# Side-chain substitutions in a minibinder against a cytochrome c domain protein

The target was a cytochrome c domain-containing protein from Pseudomonadota, and the sequence used may represent one domain of it. Its site combined short helical segments with loops, offering nonpolar side chains and exposed backbone groups.

Target sequence: MKNLLKVAAVVLCCVGASARVYADAPALAVKNGDSEHSFTAAELLARPDNKSVSLTGTASGDIYRHKVEYRAVPLLALLGNHLDAHFDTVEVQATDGFVSEIPLSLVERGVHNGAVAWVAVEDPAHPWPALPNESASAGPFYLVWQFPERSGVSREQWPYKVARIALVESPDHRWPQLAVPATFAHDAGVKRGHDVFTVQCIACHKMNGGGAGAVGPDLGQPMNVTQYFKDAGLRALIRDPHQVRTWPEQRMIGFGPNVISDADIDALLKYLHAMASVSAGGARQSSSEQ

Starting minibinder sequence: MMKREELLDEIREALPEYEIVDAEIFTVDEDKNQYMALAALRKGDKLYAGLIFIYEKDGEIKVVYFIRPGDAGEYLEILKAYMKN

The two are predicted to dock like this:
């Protein structure tokens, strides 16, 4: 007779725990201007514009290395029809602090035979495979690209476990800390390196406090990485982090030559060195820009 | 400029569970009190490699560290090959 009371008490405790889990149901937030909308997976799966998108897993950005059939909504459809000209960047925030800054023009090229951006939605009844060395999938929301080669889509423009998508201003407008220093304004290599950082590094790394990514260390503060790494060390770290150092919490994946070319690493190193010259009290502007 | 023993004391304070077996300390920026240490650390019967940064912020000394278990000698030699020293 006493065993029935113990079962009842256990059920009541589970009900209390279920109430907390119920309050944390996952949703995708999408912001355009002053409007922000939240979508559940069920709502996105039910949309009339949800389509079956089959990807082969051969693109460098796809986290799955095999064929997957996605249920997906066009990213442009989620962003809506009224686009403020001041907001020229799609910011895609993952749950782990990865924050991709994608030019809206790159997304819009999908209308004219470019790469086509889709928000893939995991159906809980048909879950995606687990990520390598994880129990969780890329879900519930994953930004994927059809024909990514048509527009040169970077590996870092495939965020998974997406929580929020927003139209925002460009990184350079939001974070002047990222700008090429005035003393290097005419250095084509430094400017190319700035562009490499913005496409390949900003999702995980801040520079001197600029950027929204929070996965990796700031590359410029408290110390710039060029002040304590040799260039050969930084090159080796970018190509294969395991060969230089491995930490238990290290999450940086190496960049092969097909992802970041040797010429782009050379330019990136020039940018990193130029950013070491920035001092809080230092720069007097030349009048040459008037 | 901080002296070696002052820098070692900052490391010990930040990493009280480790014994510093050996440390090589480099000045990154003398004017800003910025230093880097490559350290062999012991915790119990195990060795660790430490990459340790020591710097001044808002009048306080800060310590940031990365610690890897395993053969500290091998890992520190790899780091020295790629680090400024």
């Amino acid at each position: 007779m006493k065993n029935l009371l113990k079962v009842a008490a256990v059920v009541l405790c589970c009900v209390g725990a279920s109430a907390r889990v119920y309050a944390d149901a996952p949703a995708l937030a999408v912001k355009n201007g002053d409007s922000e909308h939240s979508f559940t997976a069920a709502e996105l799966l039910a949309r009339p514009d949800n389509k079956s998108v089959s990807l082969t897993g051969t693109a460098s950005g796809d986290i799955y290395r095999h064929k997957v059939e996605y249920r997906a909504v066009p990213l442009l459809a989620l962003l809506g029809n009224h686009l403020d000209a001041h907001f020229d960047t799609v910011e895609v925030q993952a749950t782990d602090g990865f924050v991709s800054e994608i030019p809206l023009s790159l997304v819009e090229r999908g209308v004219h035979n470019g790469a086509v951006a889709w928000v893939a939605v995991e159906d809980p009844a048909h879950p995606w495979p687990a990520l390598p060395n994880e129990s969780a999938s890329a879900g519930p929301f994953y930004l994927v690209w059809q024909f990514p080669e048509r527009s040169g889509v970077s590996r870092e423009q495939w965020p998974y476990k997406v929580a929020r998508i927003a139209l925002v201003e460009s990184p350079d407008h939001r974070w002047p800390q990222l700008a090429v220093p005035a003393t290097f304004a005419h250095d084509a290599g430094v400017k190319r390196g700035h562009d490499v950082f913005t496409v390949q590094c900003i999702a995980c790394h801040k520079m001197n406090g600029g950027g929204a990514g929070a996965v990796g260390p700031d590359l410029g503060q408290p110390m710039n990485v060029t002040q304590y790494f040799k260039d050969a060390g930084l090159r080796a770290l970018i190509r294969d982090p395991h060969q230089v150092r491995t930490w238990p919490e290290q999450r940086m994946i190496g960049f092969g030559p097909n992802v970041i070319s040797d010429a782009d690493i050379d330019a990136l190193l020039k940018y990193l060195h130029a950013m070491a010259s920035v001092s809080a009290g230092g720069a007097r502007q030349s009048s040459s820009e008037q | 400029m901080m002296k070696r023993e002052e820098l070692l004391d900052e490391i010990r304070e930040a990493l009280p569970e480790y014994e510093i077996v050996d440390a090589e300390i480099f000045t990154v920026d003398e004017d800003k009190n910025q230093y880097m240490a490559l350290a062999a650390l012991r915790k119990g019967d195990k060795l660790y490699a430490g990459l340790i940064f020591i710097y001044e912020k808002d009048g306080e000394i800060k310590v940031v560290y990365f610690i890897r278990p395993g053969d500290a000698g091998e890992y520190l030699e790899i780091l020295k090959a790629y680090m400024k020293n």

The binder had 85 residues, so every residue numbered above 200 belongs to the target. Initially, the binder's strands faced target Pro222, Met223, Tyr228 and Trp247, while its second helix and final loop lay against Tyr228 to Lys230 and Val244. All structures and outcomes were computed, and none was confirmed by experiment.

## Step 1: M36H

The substitution M36H came out far behind the starting design in the prediction. On the binder's second strand, Met36 had rested against target Tyr228, whereas the histidine variant could not be placed reliably. A rigid, polar ring probably replaced flexible methionine poorly.

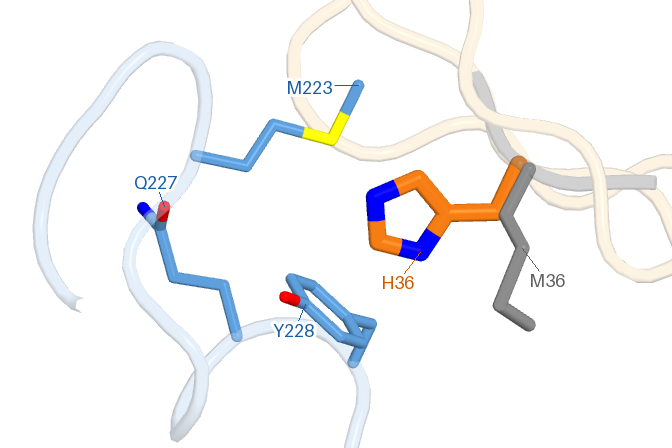
M36H laid onto the earlier pose, with the old side chain gray, the new one orange and target Met223, Gln227 and Tyr228 blue. Dashes in these pictures mark polar contacts in a single prediction; the discussion ignores those that don't recur across predictions.

## Step 2: I67D

With I67D, the modelled interface deteriorated sharply. Binder Ile67, on the fourth strand, had grazed target Trp247 and Pro248; aspartate brushed only Trp247. The binder shifted, and its Arg68 exchanged contact with Trp247 for Arg245. The new charge may have disturbed the strand's seating.

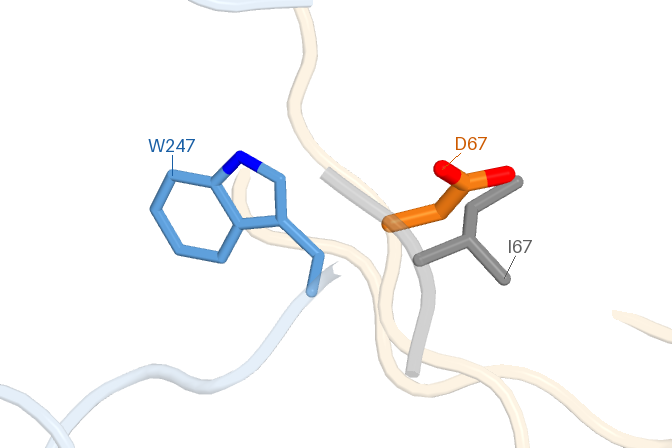
I67D beside target Trp247.

## Step 3: F53V

F53V was predicted to bind much worse. Binder Phe53, on the third strand, had leaned against target Met223 and Tyr228. Valine yielded no dependable binding arrangement, perhaps because it was too short to reach both.

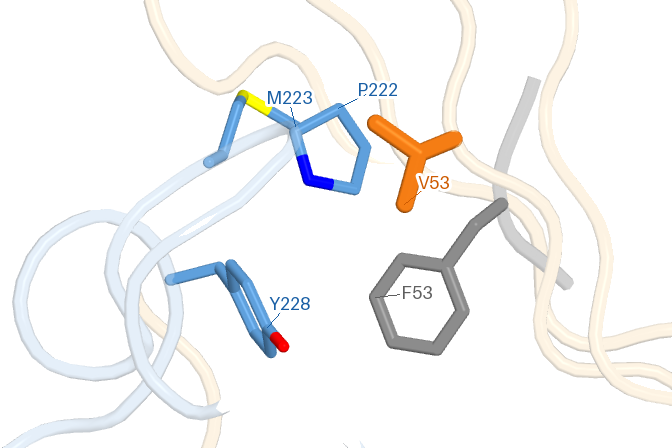
F53V with target Pro222, Met223 and Tyr228.

## Step 4: Q34L

Q34L was predicted to diminish binding greatly. On the second strand, binder Gln34 had touched target Met223 and hydrogen-bonded to the backbone of Pro222. Leucine left the binder's placement uncertain, suggesting that glutamine's polar tip or shape mattered.

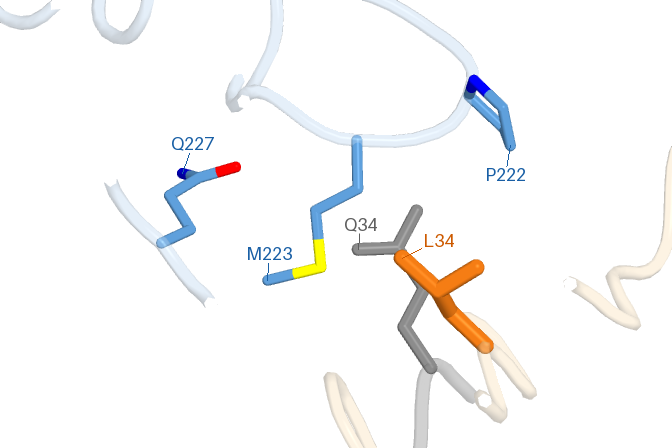
Q34L with target Pro222, Met223 and Gln227.

## Step 5: F53I

The prediction put F53I far behind the running best. Phenylalanine's contacts with target Met223 and Tyr228 gave way to an unreliable complex. Since isoleucine is also strongly hydrophobic, nonpolar character alone appeared insufficient.

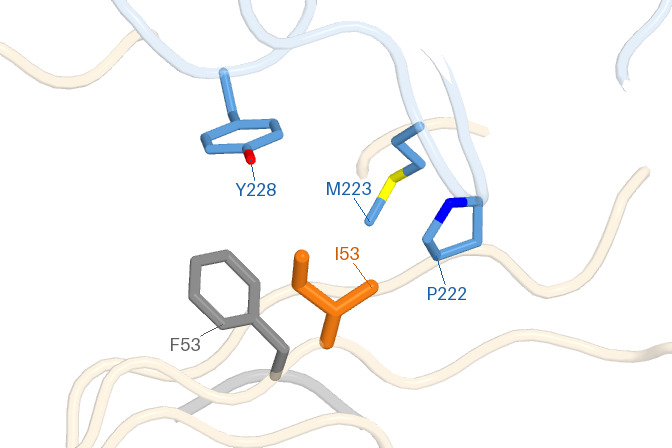
F53I near target Pro222, Met223 and Tyr228.

## Step 6: F53D

F53D made the modelled interface deteriorate severely, and no trustworthy arrangement emerged. Aspartate removed the ring that had met target Met223 and Tyr228 and added a charge that was probably costly to bury. The starting design remained the running best.

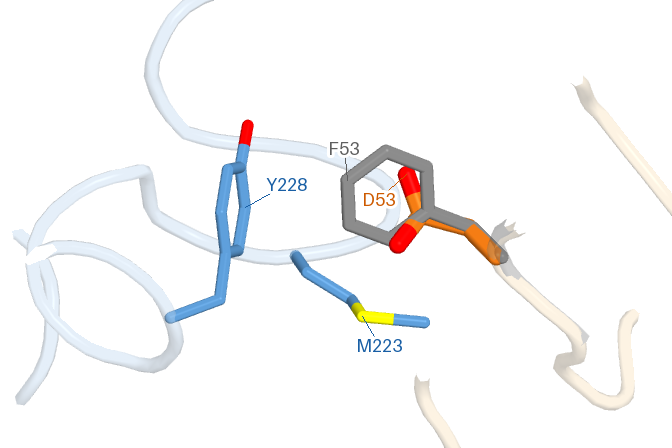
F53D laid onto the earlier pose, with target Met223 and Tyr228.

## Step 7: M83F

M83F came out ahead in the prediction and was carried forward. In the binder's final loop, phenylalanine met the same target residues as methionine, Tyr228 and Phe229, but its ring plausibly fitted these aromatic partners better. A backbone hydrogen bond to target Lys230 passed from binder Ala81 to Lys80, and binder Arg68 lost contact with Trp247.

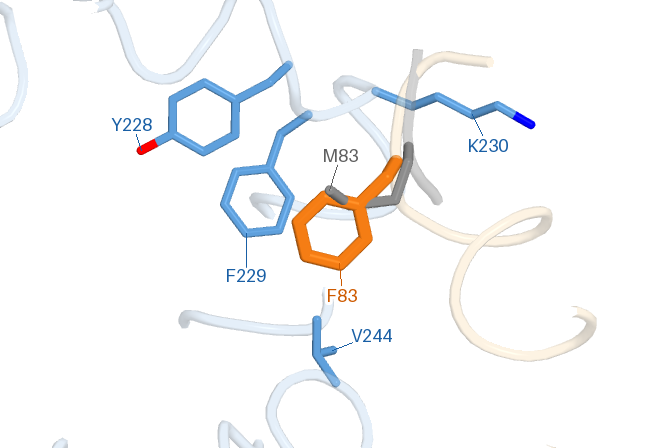
M83F with target Tyr228, Phe229, Lys230 and Val244.

## Step 8: G50A

G50A left predicted binding essentially unchanged and was not retained. Neither glycine nor alanine at this third-strand position made persistent contact with the target. A new contact between binder Lys32 and target Ala280 brought no evident benefit.

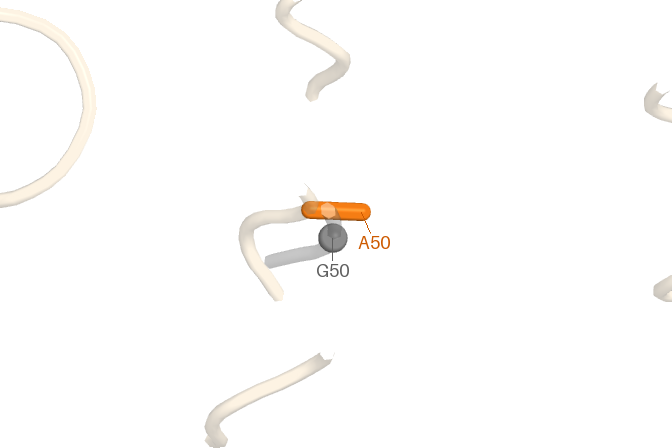
G50A, with no target residue near enough to draw.

## Step 9: F53W

F53W was predicted to boost binding and joined M83F in the running best. Tryptophan kept the contacts with target Met223 and Tyr228 and also reached Pro217 and Pro222. The binder shifted, bringing its Ala49 against Trp247, Leu51 against Pro217 and Val64 against Pro222, while its Gln34 and Lys80 lost their hydrogen bonds to the target. Together with the three smaller replacements, this suggested that the patch rewarded a broad aromatic surface.

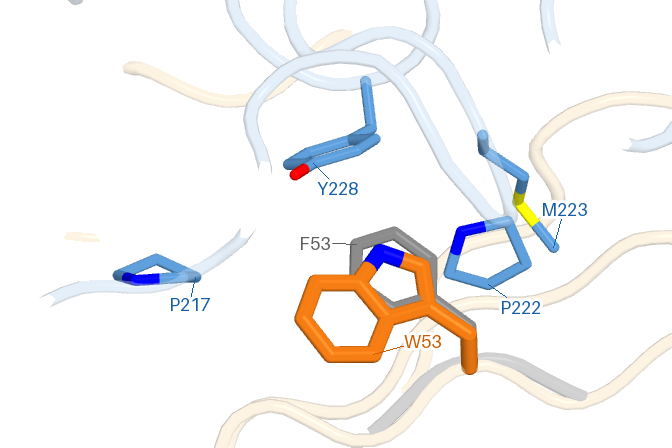
F53W with target Pro217, Pro222, Met223 and Tyr228, the old binder laid onto the new pose.

## Step 10: K84H

K84H finished about level in the prediction, so lysine stayed. In the binder's final loop, both residues lay along target Tyr228 to Lys230 and hydrogen-bonded to the backbones of Thr226 and Tyr228. Histidine's additions included a contact with Gln227 and a bond to the Phe229 backbone. The shared backbone pairing may have mattered more than the side chain.

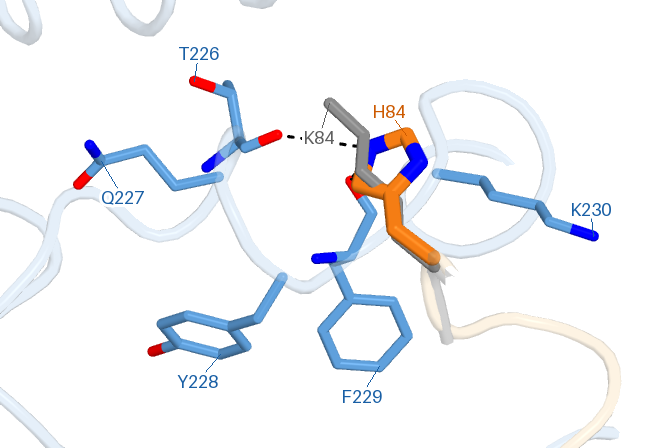
K84H alongside target Thr226 to Lys230.

## Step 11: R68H

The R68H variant was predicted to bind far worse. In the running best, binder Arg68 reached from the fourth strand to hydrogen-bond with the backbones of target Ala214 and Val215. Histidine, presumably too short for this, settled against Arg245 and Trp247. Binder Ala49 and Leu51 also lost target contacts.

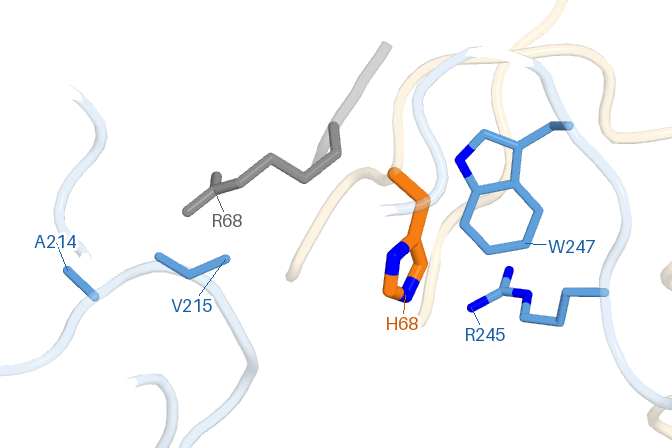
R68H with target Ala214, Val215, Arg245 and Trp247.

## Step 12: G70S

After G70S, the modelled interface deteriorated markedly. Gly70, in a binder loop, had only skimmed target Pro248 and Glu249. Serine pressed against Trp247, while binder Leu51 lost Pro217 and Trp247 and binder Tyr75 lost Pro248. One new contact apparently displaced more useful ones.

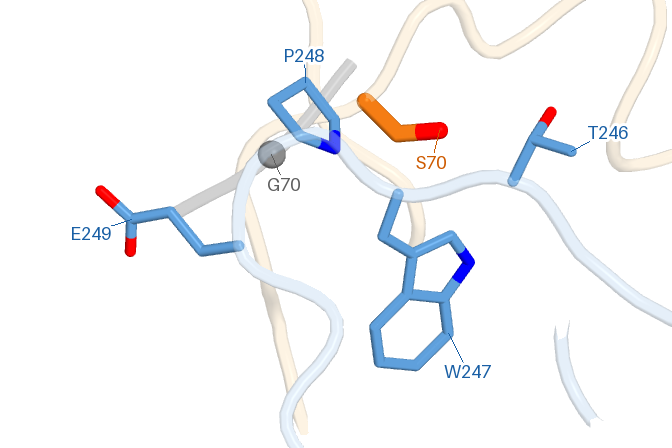
G70S near target Thr246 to Glu249.

## Step 13: Q34I

Q34I came out far behind in the prediction. Glutamine had still touched target Met223, whereas the isoleucine variant found no reliable placement. The hydrogen bond to Pro222 had already disappeared in step 9, so its loss could not explain this result. Branched, nonpolar side chains seemed unsuitable here, for reasons the contacts did not reveal.

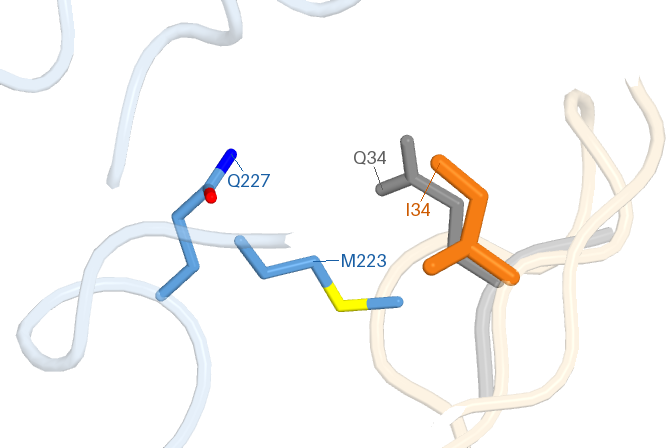
Q34I with target Met223 and Gln227.

## Step 14: V64D

With V64D, the modelled interface improved, and the substitution was kept. On the fourth strand, binder Val64 had touched target Pro222. Aspartate instead engaged the target's C-terminal tail, forming a salt bridge with Arg284 and a hydrogen bond to the Gln285 backbone.

The binder shifted, and its Tyr18 gained a hydrogen bond to target Glu289. These polar gains apparently outweighed both the approach of binder Glu17 to the like-charged Glu289 and some lost packing at binder Leu51 and Tyr75.

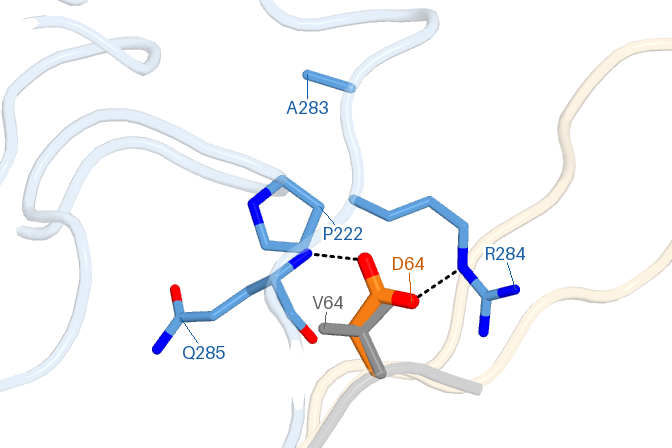
V64D with target Pro222, Ala283, Arg284 and Gln285.

## Step 15: G70F

G70F was predicted to diminish binding substantially. Glycine had lightly touched target Trp247 and Glu249, and phenylalanine made only glancing contact with Thr246 to Pro248. Binder Arg68 gained Trp247, but binder Tyr18, Leu51 and Trp53 each lost packing. Since serine also fared poorly, the loop may have needed glycine's small size or backbone freedom.

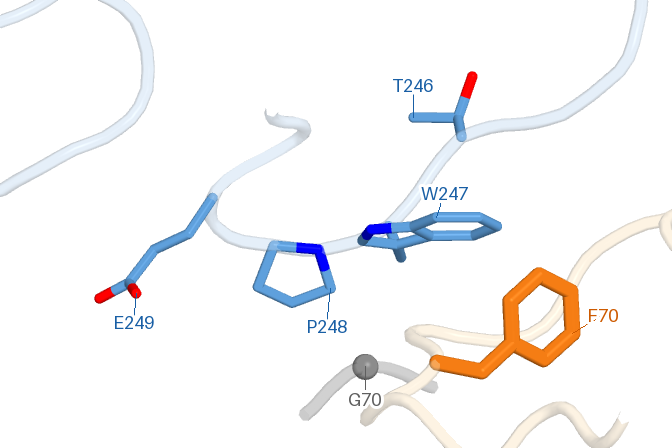
G70F near target Thr246 to Glu249.

## Step 16: M36Y

The prediction placed M36Y far behind the running best. Tyrosine touched target Tyr228 as methionine had, but the binder moved. Some earlier contacts returned, including the bond from binder Gln34 to Pro222, while binder Tyr18 lost its hold on Glu289. As with histidine, a rigid ring seemed to fit poorly.

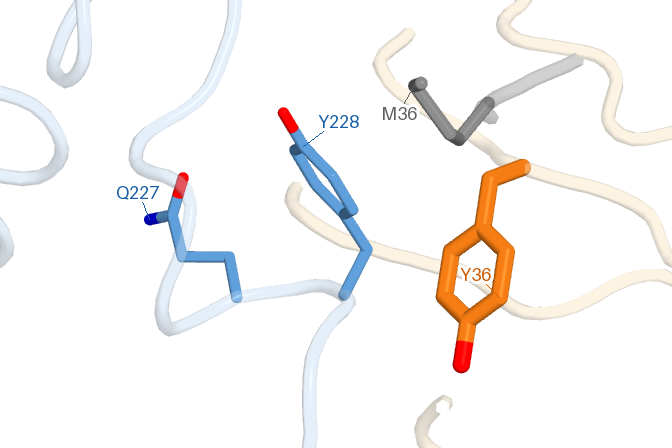
M36Y with target Gln227 and Tyr228.

## Step 17: F83D

F83D was predicted to bind much worse and was discarded. Aspartate abandoned phenylalanine's partners, target Tyr228 and Phe229, for Lys230. The binder shifted and, despite some new contacts, lost those from its Ala49 to Trp247 and Lys57 to Gly282, along with the Asp64 hydrogen bond to Gln285. A neighbouring opposite charge apparently could not replace nonpolar packing.

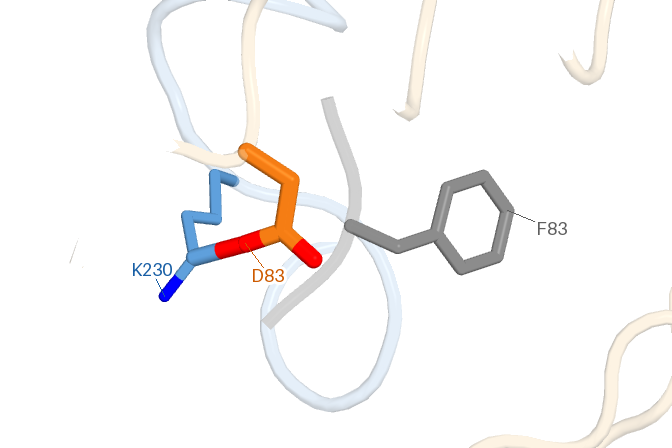
F83D with target Lys230, the old binder laid onto the new pose.

## The final design and what the predictions favor

The best design in the series combined F53W/V64D/M83F. It came out far ahead of the start in the prediction, with a confidently modelled interface.

Final sequence: MMKREELLDEIREALPEYEIVDAEIFTVDEDKNQYMALAALRKGDKLYAGLIWIYEKDGEIKVDYFIRPGDAGEYLEILKAYFKN

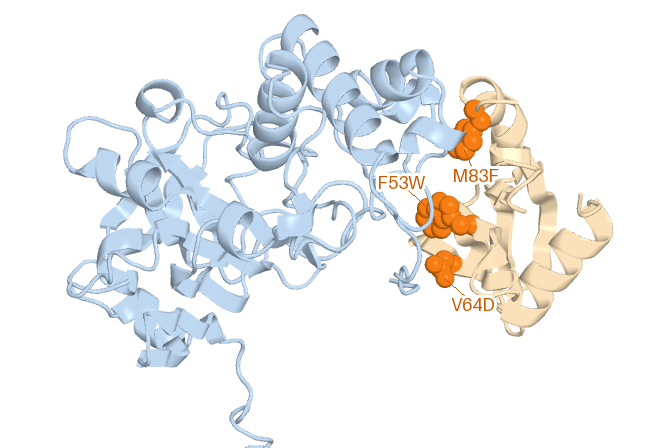
The final complex, with the target pale blue, the binder pale orange and the F53W/V64D/M83F side chains as orange spheres.

Against this target, the predictions favored aromatic side chains at two binder positions: tryptophan at 53, spanning target Pro217, Pro222, Met223 and Tyr228, and phenylalanine at 83, against Tyr228 and Phe229. They favored charged residues where specific partners were within reach, with aspartate at 64 meeting target Arg284 and arginine at 68 meeting the backbone of Ala214 and Val215.

They also favored keeping the binder's polar Gln34, flexible Met36 and compact Gly70. Position 50 tolerated alanine, and position 84 tolerated histidine with its backbone pairing intact. The choices to avoid were smaller side chains at 53, rings at 36, branched nonpolar residues at 34, histidine at 68, added bulk at 70, and aspartate at 53, 67 or 83.